# Mutations in an antibody Fv designed against a bacterial UPF0033 domain

The binder covers a largely helical surface of a bacterial UPF0033 domain-containing protein, where nonpolar side chains lie among acids and lysines, together with adjoining loops. All structures and binding changes described here are computational predictions, not observations.

Target sequence: MADVKVDKSIDARGSYCPGPLMELIKSIKGAEVGSVIEVLSSDLGSAKDIPEWVAKVGHELVYNEKASDGEYWRIAVKKVK

Starting Fv: VH: EVQLQQSGAELVKPGASVKLSCTASGFTLYSYIMHWVKQRPEQGLEWIGRINLRGGNIKYDPKFQGKATITADTSSNSAYLQLSSLTSEDTAVYYCSRNTGGVPLDYWGQGTLVTVSA VL: DIQMTQSPSSLSASLGGKVTITCKASQDLYIILAWYQHKPGKGPRLLIHYASDLEPGIPSRFSGSGSGRDYSFSISNLEPEDIATYYCLQVMDGHTFGGGTKLEIK

Structure prediction before any mutation:
């Protein structure tokens, strides 16, 4: 999954829940269907709330990985509608 | 079992300060965001602010800036709310709560009554 | 700032009945809205998050729905323990509780 094409990456590693999710929502609103948007977050809450929100609203979770080079998560979502 | 145990009721005079405590069991405060909420008699709930222990990030509702000071101590697994320059408007029940995984304020303490009386 | 308008401020209903409470936000919440039950002498209890997701241990007679700016919360088959004040909460921008709805059962 590390080589998935990412159309936009949002660095939210200075924010906490729900900040990283809010940045994702803003980006999804402006993106074309099929876009893959990555959020980087140091907040454990993001690793739980982003997948939950994505499932609830019907987009696709592409990956949710704890980074190997620091204390943060890489979370990618595909806009499907 | 997750629990937030708050300190006992306070009867204080106008102009004084008070420090309320909230001790967690069943989880480690470091991994969560801790919140404080105010409820005046016969009134609704008002958010005071929060602390994220991982970065020491603290945010207050503008109405409480200068009135409230939120701190925490990971060694005692406790969060604190200090209220300064007390007036009758500060008479309320104060709740602590936590935020986890996008589920805001999922566990609450029992509340601490602060009564400000001459 | 997001304003939350909760209606009604109070209501009275019969045992076994159903009640519905609404919250309207000044802007889109993207389903990031929670419902709480609050009884005197206790801390509030989280019932529902993400508008409709029931918390573990909460009876299925509690339900939530809505999207955008308009959200509803219902209790069916009312029981005596449902006497409480209910609040919605938005966390999209800051933290704003609705004004509360005091439920009495006659």
């Amino acid at each position: 999954m590390a080589d998935v094409k990412v159309d936009k990456s949002i660095d939210a590693r200075g924010s906490y829940c729900p900040g990283p999710l809010m940045e994702l929502i803003k980006s999804i609103k402006g993106a074309e269907v099929g876009s893959v948007i990555e959020v980087l977050s140091s907040d454990l809450g993001s690793a739980k709330d982003i997948p939950e929100w994505v499932a609830k609203v019907g987009h696709e979770l592409v990956y949710n990985e704890k980074a190997s080079d620091g204390e943060y998560w890489r979370i990618a979502v595909k806009k499907v509608k | 079992e997750v629990q937030l145990q708050q300190s006992g009721a306070e009867l204080v005079k106008p102009g004084a300060s008070v420090k309320l405590s909230c001790t967690a069991s069943g989880f480690t405060l470091y991994s969560y965001i801790m919140h404080w909420v105010k409820q005046r008699p016969e009134q609704g709930l008002e958010w005071i602010g929060r602390i994220n222990l991982r970065g020491g990030n603290i945010k207050y509702d503008p109405k409480f800036q200068g009135k409230a000071t939120i701190t925490a101590d990971t060694s005692s697994n406790s969060a604190y709310l200090q209220l300064s320059s007390l007036t009758s408007e500060d008479t309320a029940v104060y709740y602590c709560s936590r935020n986890t995984g996008g589920v805001p304020l999922d566990y609450w303490g029992q509340g601490t009554l602060v009564t400000v009386s001459a | 700032d997001i304003q939350m308008t909760q209606s009604p401020s109070s209501l009275s209903a019969s045992l076994g009945g159903k009640v519905t409470i609404t919250c309207k936000a000044s802007q889109d919440l993207y389903i990031i809205l929670a419902w709480y039950q609050h009884k005197p002498g206790k801390g509030p209890r989280l019932l529902i998050h993400y508008a409709s997701d029931l918390e573990p241990g909460i009876p299925s007679r509690f339900s939530g729905s809505g999207s955008g700016r308009d959200y509803s919360f219902s209790i069916s088959n009312l029981e005596p323990e449902d006497i409480a004040t209910y609040y919605c909460l938005q966390v999209m921008d800051g933290h704003t509780f609705g004004g509360g709805t005091k439920l009495e059962i006659k």

H: and L: mark the binder's heavy and light chains, and unprefixed residues belong to the target. Numbering is sequential along each chain. Each step is compared with the parent, the best design up to that point.

## Step 1: H:L29I/H:G102A

Predicted affinity annotation (H:L29I/H:G102A): improvement over the parent. In CDR-H3, glycine only grazes the target, whereas H:A102 packs against D49 and hydrogen-bonds to it through the backbone. L:M92 also gains contact with I25. Position H:29, in CDR-H1, makes no lasting contact with either side chain. The alanine is the likelier contributor, though it is not tested alone. Both mutations are kept.

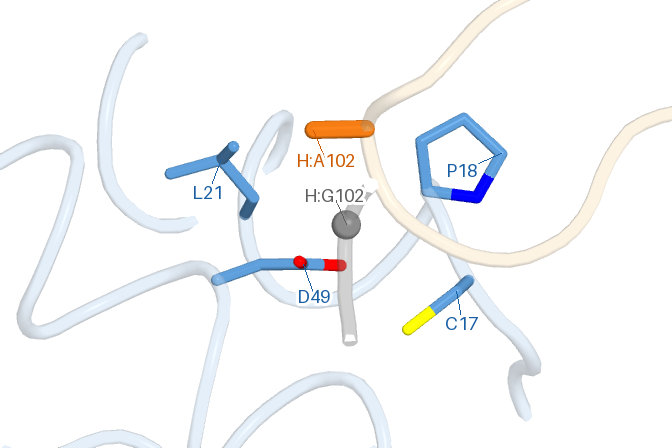
H:G102A near C17, P18, L21 and D49, with the old side chain in gray, the new one in orange and target residues in blue. Only one of the repeated predictions is pictured each time, with dashes for its possible hydrogen bonds; only those that persist from model to model count as bonds in the text.

## Step 2: L:Y30L

With L:Y30L in place, the target is predicted to be engaged less well than by the parent. The CDR-L1 tyrosine lies against I25 and K29. Leucine keeps K29 and the backbone hydrogen bond to W53, but trades packing on I25 for W53. A shorter, wholly nonpolar side chain may be a poorer match for this lysine-bordered patch. Tyrosine stays.

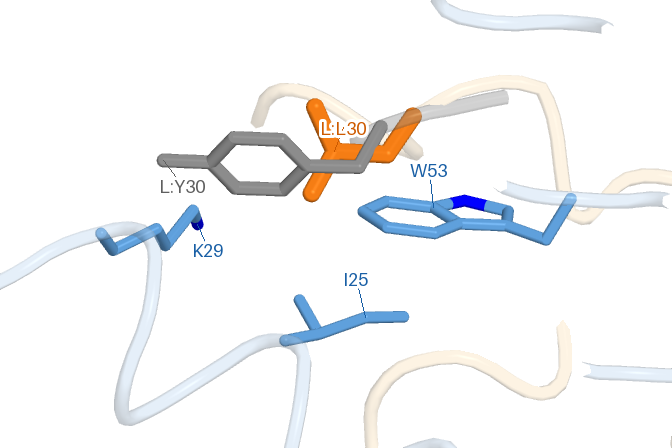
L:Y30L beside I25, K29 and W53.

## Step 3: H:R54E

Annotation for H:R54E: predicted to be affinity-reducing. The CDR-H2 arginine forms a salt bridge with D43, while glutamate rests against Y16 instead. L:Y50 also loses its contacts with D49 and W53, and L:D53 its packing on K56. An added negative charge near D43 is plausibly unfavorable. The mutation is dropped.

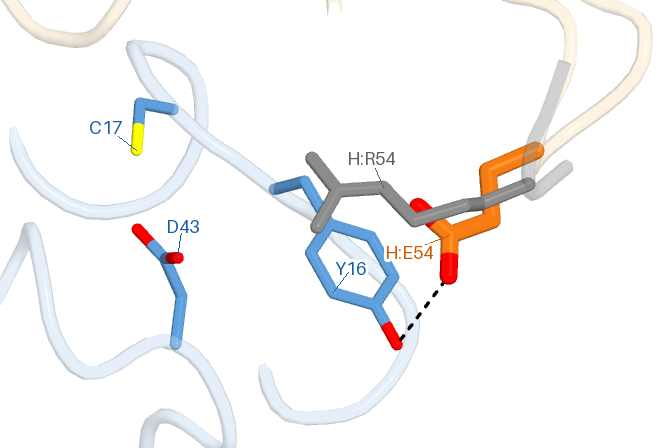
H:R54E with Y16, C17 and D43.

## Step 4: H:G101T/L:D53T

Predicted affinity annotation (H:G101T/L:D53T): a gain over the parent. H:T101 in CDR-H3 packs against D49, which glycine only brushes. In CDR-L2, threonine replaces the aspartate's packing and salt bridge at K56 with a hydrogen bond. That charge pair thus appears dispensable, although the gain cannot be assigned to either mutation. Both are carried forward.

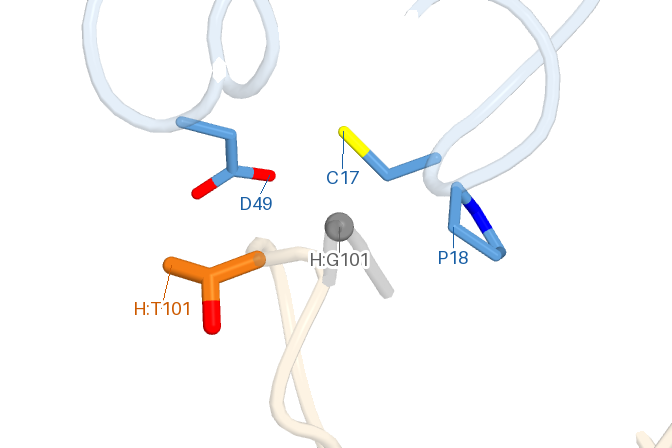
H:G101T near C17, P18 and D49.

## Step 5: L:Y50H

With L:Y50H in place, predicted engagement is far weaker than the parent's. The CDR-L2 tyrosine packs against E52 and W53 and hydrogen-bonds to the D49 backbone. Histidine keeps none of this, and neighboring L:H49 loses its hydrogen bond to E52. The smaller, more polar ring probably covers this helix face poorly. The parent stands.

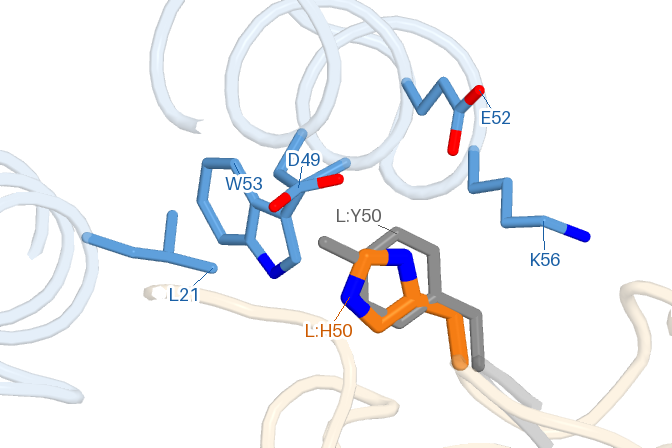
L:Y50H among L21, D49, E52, W53 and K56.

## Step 6: L:S52E

Annotation for L:S52E: strongly affinity-reducing in the model. Glutamate converts this CDR-L2 serine's hydrogen bond with K56 into packing and a salt bridge. Elsewhere, H:T101 reaches D43 and L:Y50 reaches L21, but the hydrogen bonds from H:A102 to D49 and from L:H49 to E52 disappear. The longer, charged side chain may disturb the fit along the partly acidic helix. Serine is retained.

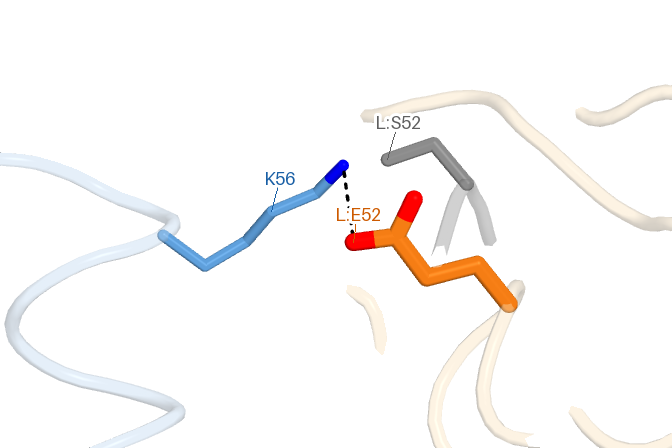
L:S52E next to K56.

## Step 7: H:N52V

Predicted affinity annotation (H:N52V): improvement over the parent. Both residues pack against Y16 from CDR-H2, and L:M92 loses its contact with I25, so the contacts alone do not explain the gain. Nonpolar valine may suit the aromatic ring better than an amide does. This design becomes the parent.

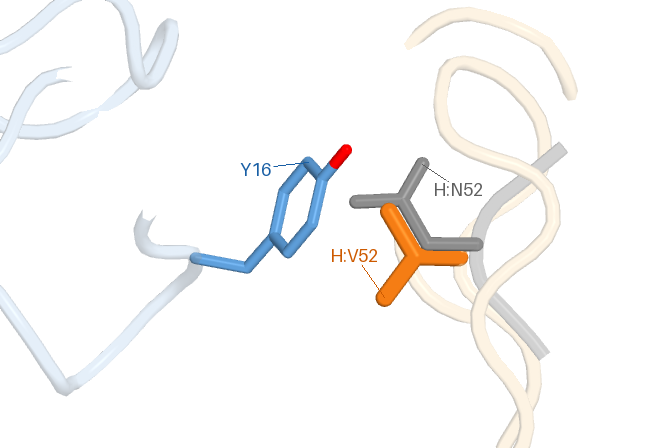
H:N52V next to Y16.

## Step 8: L:M92I

With L:M92I in place, the target is predicted to be engaged better than by the parent. Isoleucine preserves the CDR-L3 contact with M22, and L:Y30 gains a hydrogen bond to K29. A branched, less flexible side chain may provide the same nonpolar packing at a lower cost in ordering. The mutation is kept.

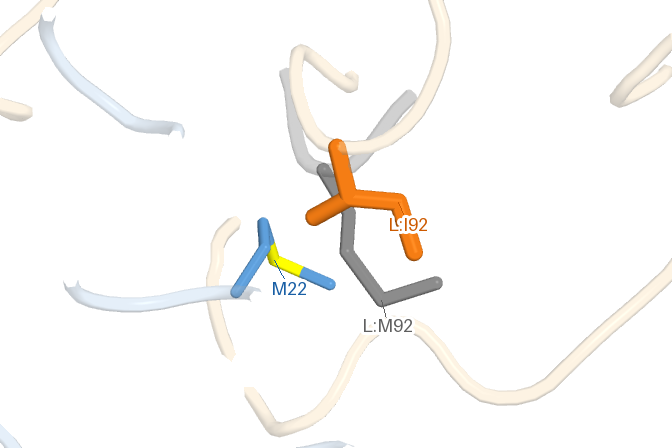
L:M92I next to M22.

## Step 9: L:Y30W/L:Y50N

Annotation for L:Y30W/L:Y50N: predicted to be strongly affinity-reducing. Tryptophan still covers I25 and W53 and packs against K29, but loses the hydrogen bond to that lysine. Asparagine gives up the tyrosine's contacts with L21, D49, E52 and W53, leaving a backbone hydrogen bond to K56. The binder shifts: H:A102 leaves D49, H:V52 leaves Y16, and H:I33 and H:T101 meet Y16 instead. Losing the L:50 ring is a plausible cause, given step 5, but is not isolated. Neither mutation is kept.

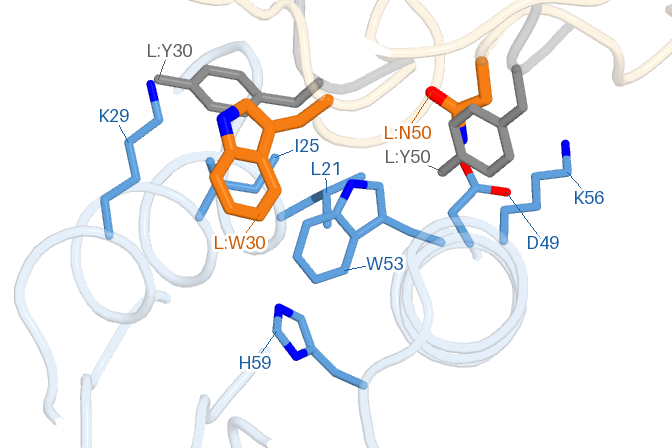
L:Y30W/L:Y50N with L21, I25, K29, D49, W53, K56 and H59.

## Step 10: L:Y50F/L:V91I

Predicted affinity annotation (L:Y50F/L:V91I): a gain over the parent. Phenylalanine retains packing on E52 and W53 while losing the L21 contact and the hydrogen bond to D49. In CDR-L3, the longer isoleucine packs against P18, which valine scarcely reaches. The ring at L:50 therefore seems to matter more than its hydroxyl, though the credit is shared. Both mutations enter the parent.

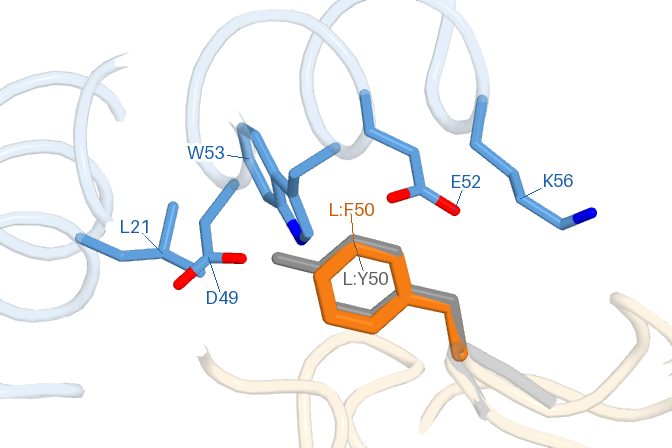
L:Y50F among L21, D49, E52, W53 and K56.

## Step 11: H:T101G/L:Y30N

With H:T101G/L:Y30N in place, the target is predicted to be engaged about as well as by the parent. Glycine gives up the threonine's packing, now on G45. Asparagine loses packing on M22 and K29 but preserves the I25 contact and the hydrogen bonds to K29 and W53. L:D28 gains a salt bridge with K29 and L:F50 reaches L21, while L:I32 leaves W53. These changes may offset one another. The parent is unchanged.

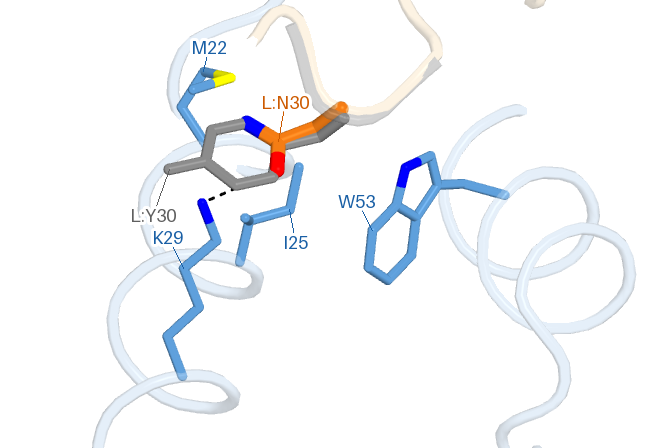
L:Y30N beside M22, I25, K29 and W53.

## Step 12: H:G55T

Annotation for H:G55T: predicted to be affinity-neutral. Threonine in CDR-H2 packs against Y16 and hydrogen-bonds to it, where glycine hardly makes contact. Why the added contacts bring no clear benefit is not apparent. Glycine stays.

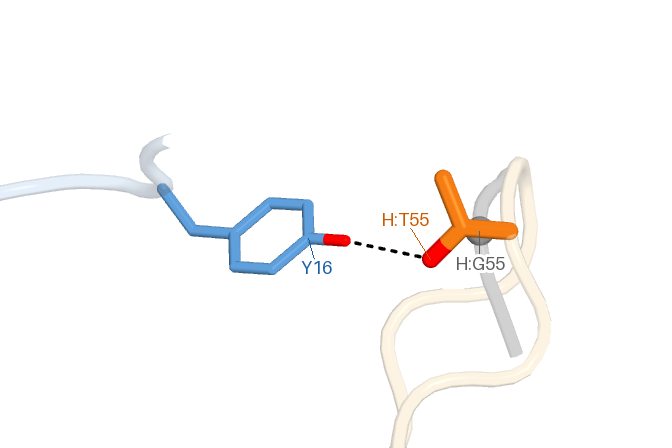
H:G55T next to Y16.

## Step 13: H:A102V/L:Y30R

Predicted affinity annotation (H:A102V/L:Y30R): decline from the parent. Valine keeps the D49 contacts and extends to C17, P18 and L21. H:T101 also meets D49, but L:I91 loses P18. Arginine gives up packing on M22 and K29, and replaces the hydrogen bond to K29 with a nearby positive charge. Repulsion, crowding around P18 or both could be responsible. Both mutations are discarded.

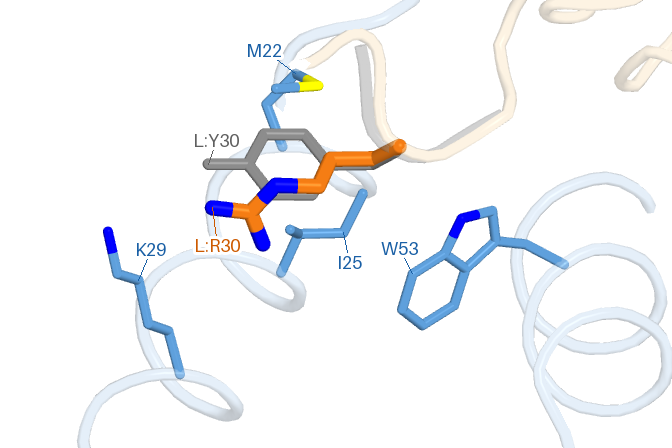
L:Y30R beside M22, I25, K29 and W53.

## Step 14: H:N57S/L:Y30L

With H:N57S/L:Y30L in place, predicted engagement is far weaker than the parent's. The shorter serine in CDR-H2 all but loses the asparagine's contact with Y16. Leucine keeps I25 and the backbone bond to W53 but abandons M22 and K29. Since leucine alone is unfavorable in step 2, it probably contributes, and the lost Y16 packing may add to the cost. The parent stands.

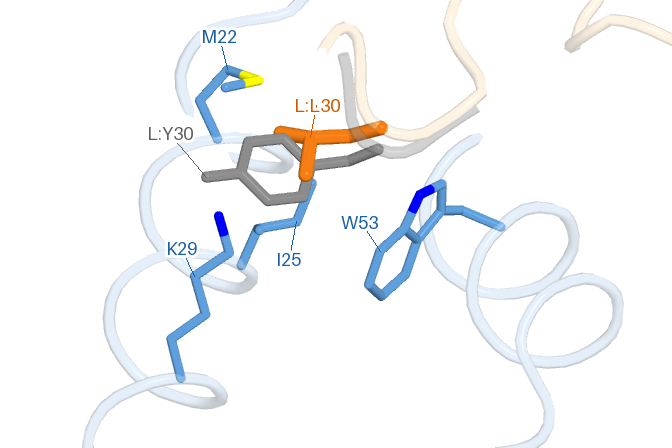
L:Y30L beside M22, I25, K29 and W53.

## Step 15: H:T100V

Annotation for H:T100V: affinity-neutral in the model. This CDR-H3 threonine only skims C17, D43 and G45, and the similarly shaped valine does the same while also brushing L44. Exchanging a hydroxyl for a methyl seems to matter little at such a loose contact. Threonine is retained.

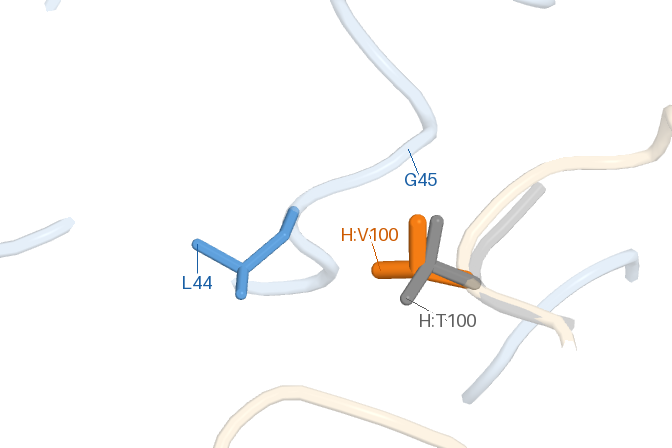
H:T100V near L44 and G45.

## Step 16: L:F50W/L:S52E

Predicted affinity annotation (L:F50W/L:S52E): decline from the parent. Tryptophan adds L21, D49 and K56 to the phenylalanine's contacts. Glutamate loses the serine's hydrogen bond to K56 and this time finds no stable partner. H:A102 and L:H49 lose packing on D49 and E52, respectively. Because L:S52E alone is harmful in step 6, the tryptophan's own effect remains uncertain. Neither is kept.

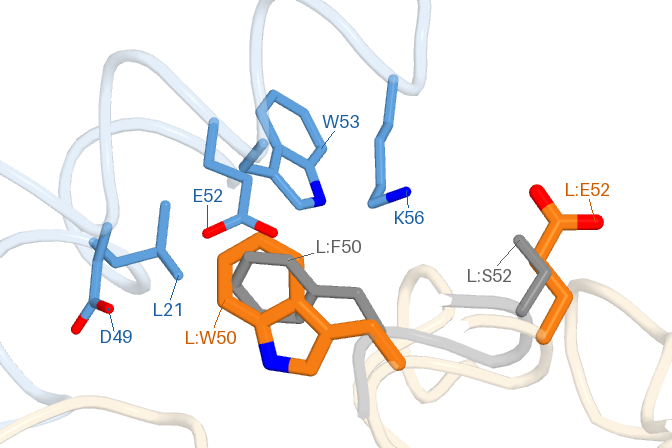
L:F50W/L:S52E among L21, D49, E52, W53 and K56.

## Step 17: H:A102M/L:I92F

With H:A102M/L:I92F in place, the target is predicted to be engaged less well than by the parent. Methionine reaches C17, P18 and L21 while holding D49, and phenylalanine adds I25 to the M22 contact. However, L:Y30 loses M22, L:I32 loses W53 and L:I91 loses P18. The bulkier side chains may displace their neighbors, as is also possible in step 13. Both are dropped.

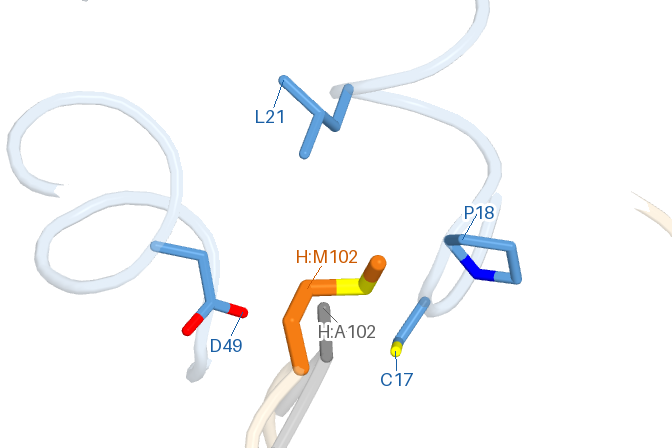
H:A102M near C17, P18, L21 and D49.

## Step 18: H:R54G

Annotation for H:R54G: predicted to be affinity-neutral. In this parent the arginine no longer holds a steady contact with the target, and glycine makes none either. This suggests that the decline in step 3 may owe more to adding an acid than to removing arginine, although the parents differ. Arginine stays.

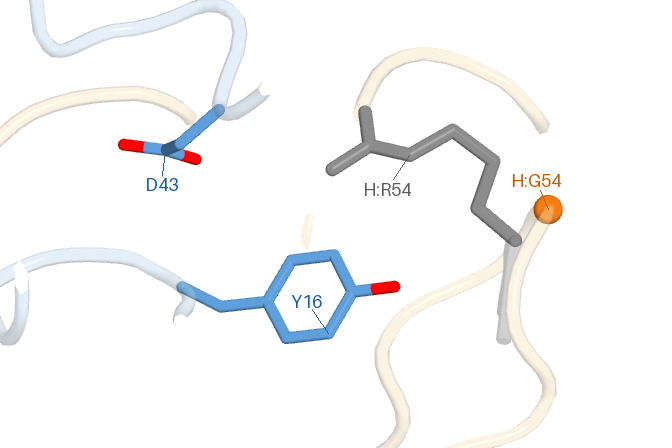
H:R54G near Y16 and D43.

## Final design

The best design overall comes from step 10 and carries H:L29I/H:N52V/H:G101T/H:G102A and L:Y50F/L:D53T/L:V91I/L:M92I. Its predicted binding is far better than that of the starting Fv, and its interface is modelled with confidence.

Final Fv: VH: EVQLQQSGAELVKPGASVKLSCTASGFTIYSYIMHWVKQRPEQGLEWIGRIVLRGGNIKYDPKFQGKATITADTSSNSAYLQLSSLTSEDTAVYYCSRNTTAVPLDYWGQGTLVTVSA VL: DIQMTQSPSSLSASLGGKVTITCKASQDLYIILAWYQHKPGKGPRLLIHFASTLEPGIPSRFSGSGSGRDYSFSISNLEPEDIATYYCLQIIDGHTFGGGTKLEIK

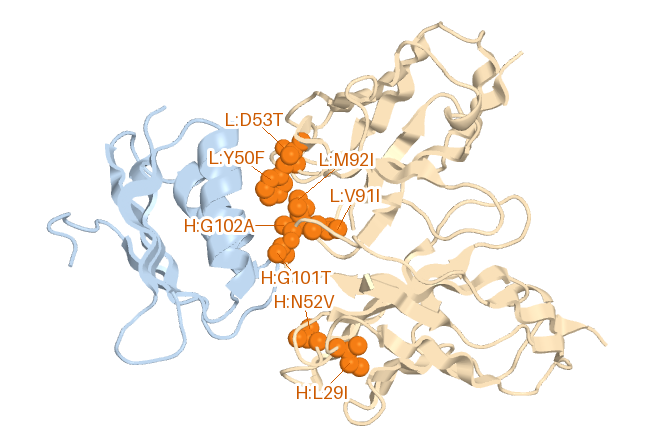
The whole final complex, with the target in pale blue, the binder in pale orange and side chains that differ from the start as orange spheres.

## What the target wants from a binder

The predictions favor a light chain that covers the helical face with nonpolar side chains. L:I31 and L:I32 meet W53 and nearby L21, K56 and V57, while L:I91 and L:I92 cover P18 and M22. Position L:50 favors phenylalanine or tyrosine against E52 and W53, next to framework residue L:H49, which hydrogen-bonds to E52.

At the lysines, the predictions favor neutral hydrogen-bonding partners: serine at L:52 and threonine at L:53 for K56, and tyrosine at L:30 for K29. Asparagine at L:30 is tolerated in the one pairing tried. On the heavy chain, the favored arrangement places H:V52 and H:N57 against Y16, H:T101 against G45, and a small alanine at H:102 with its backbone bonded to D49.

The predictions disfavor glutamate at H:54 or L:52, histidine at L:50 and leucine at L:30. Arginine or tryptophan at L:30, asparagine at L:50, serine at H:57 and larger residues at H:102 or L:92 also warrant caution, though they appear only in paired mutations. An extra contact or salt bridge does not by itself improve predicted binding, particularly when neighboring contacts are lost.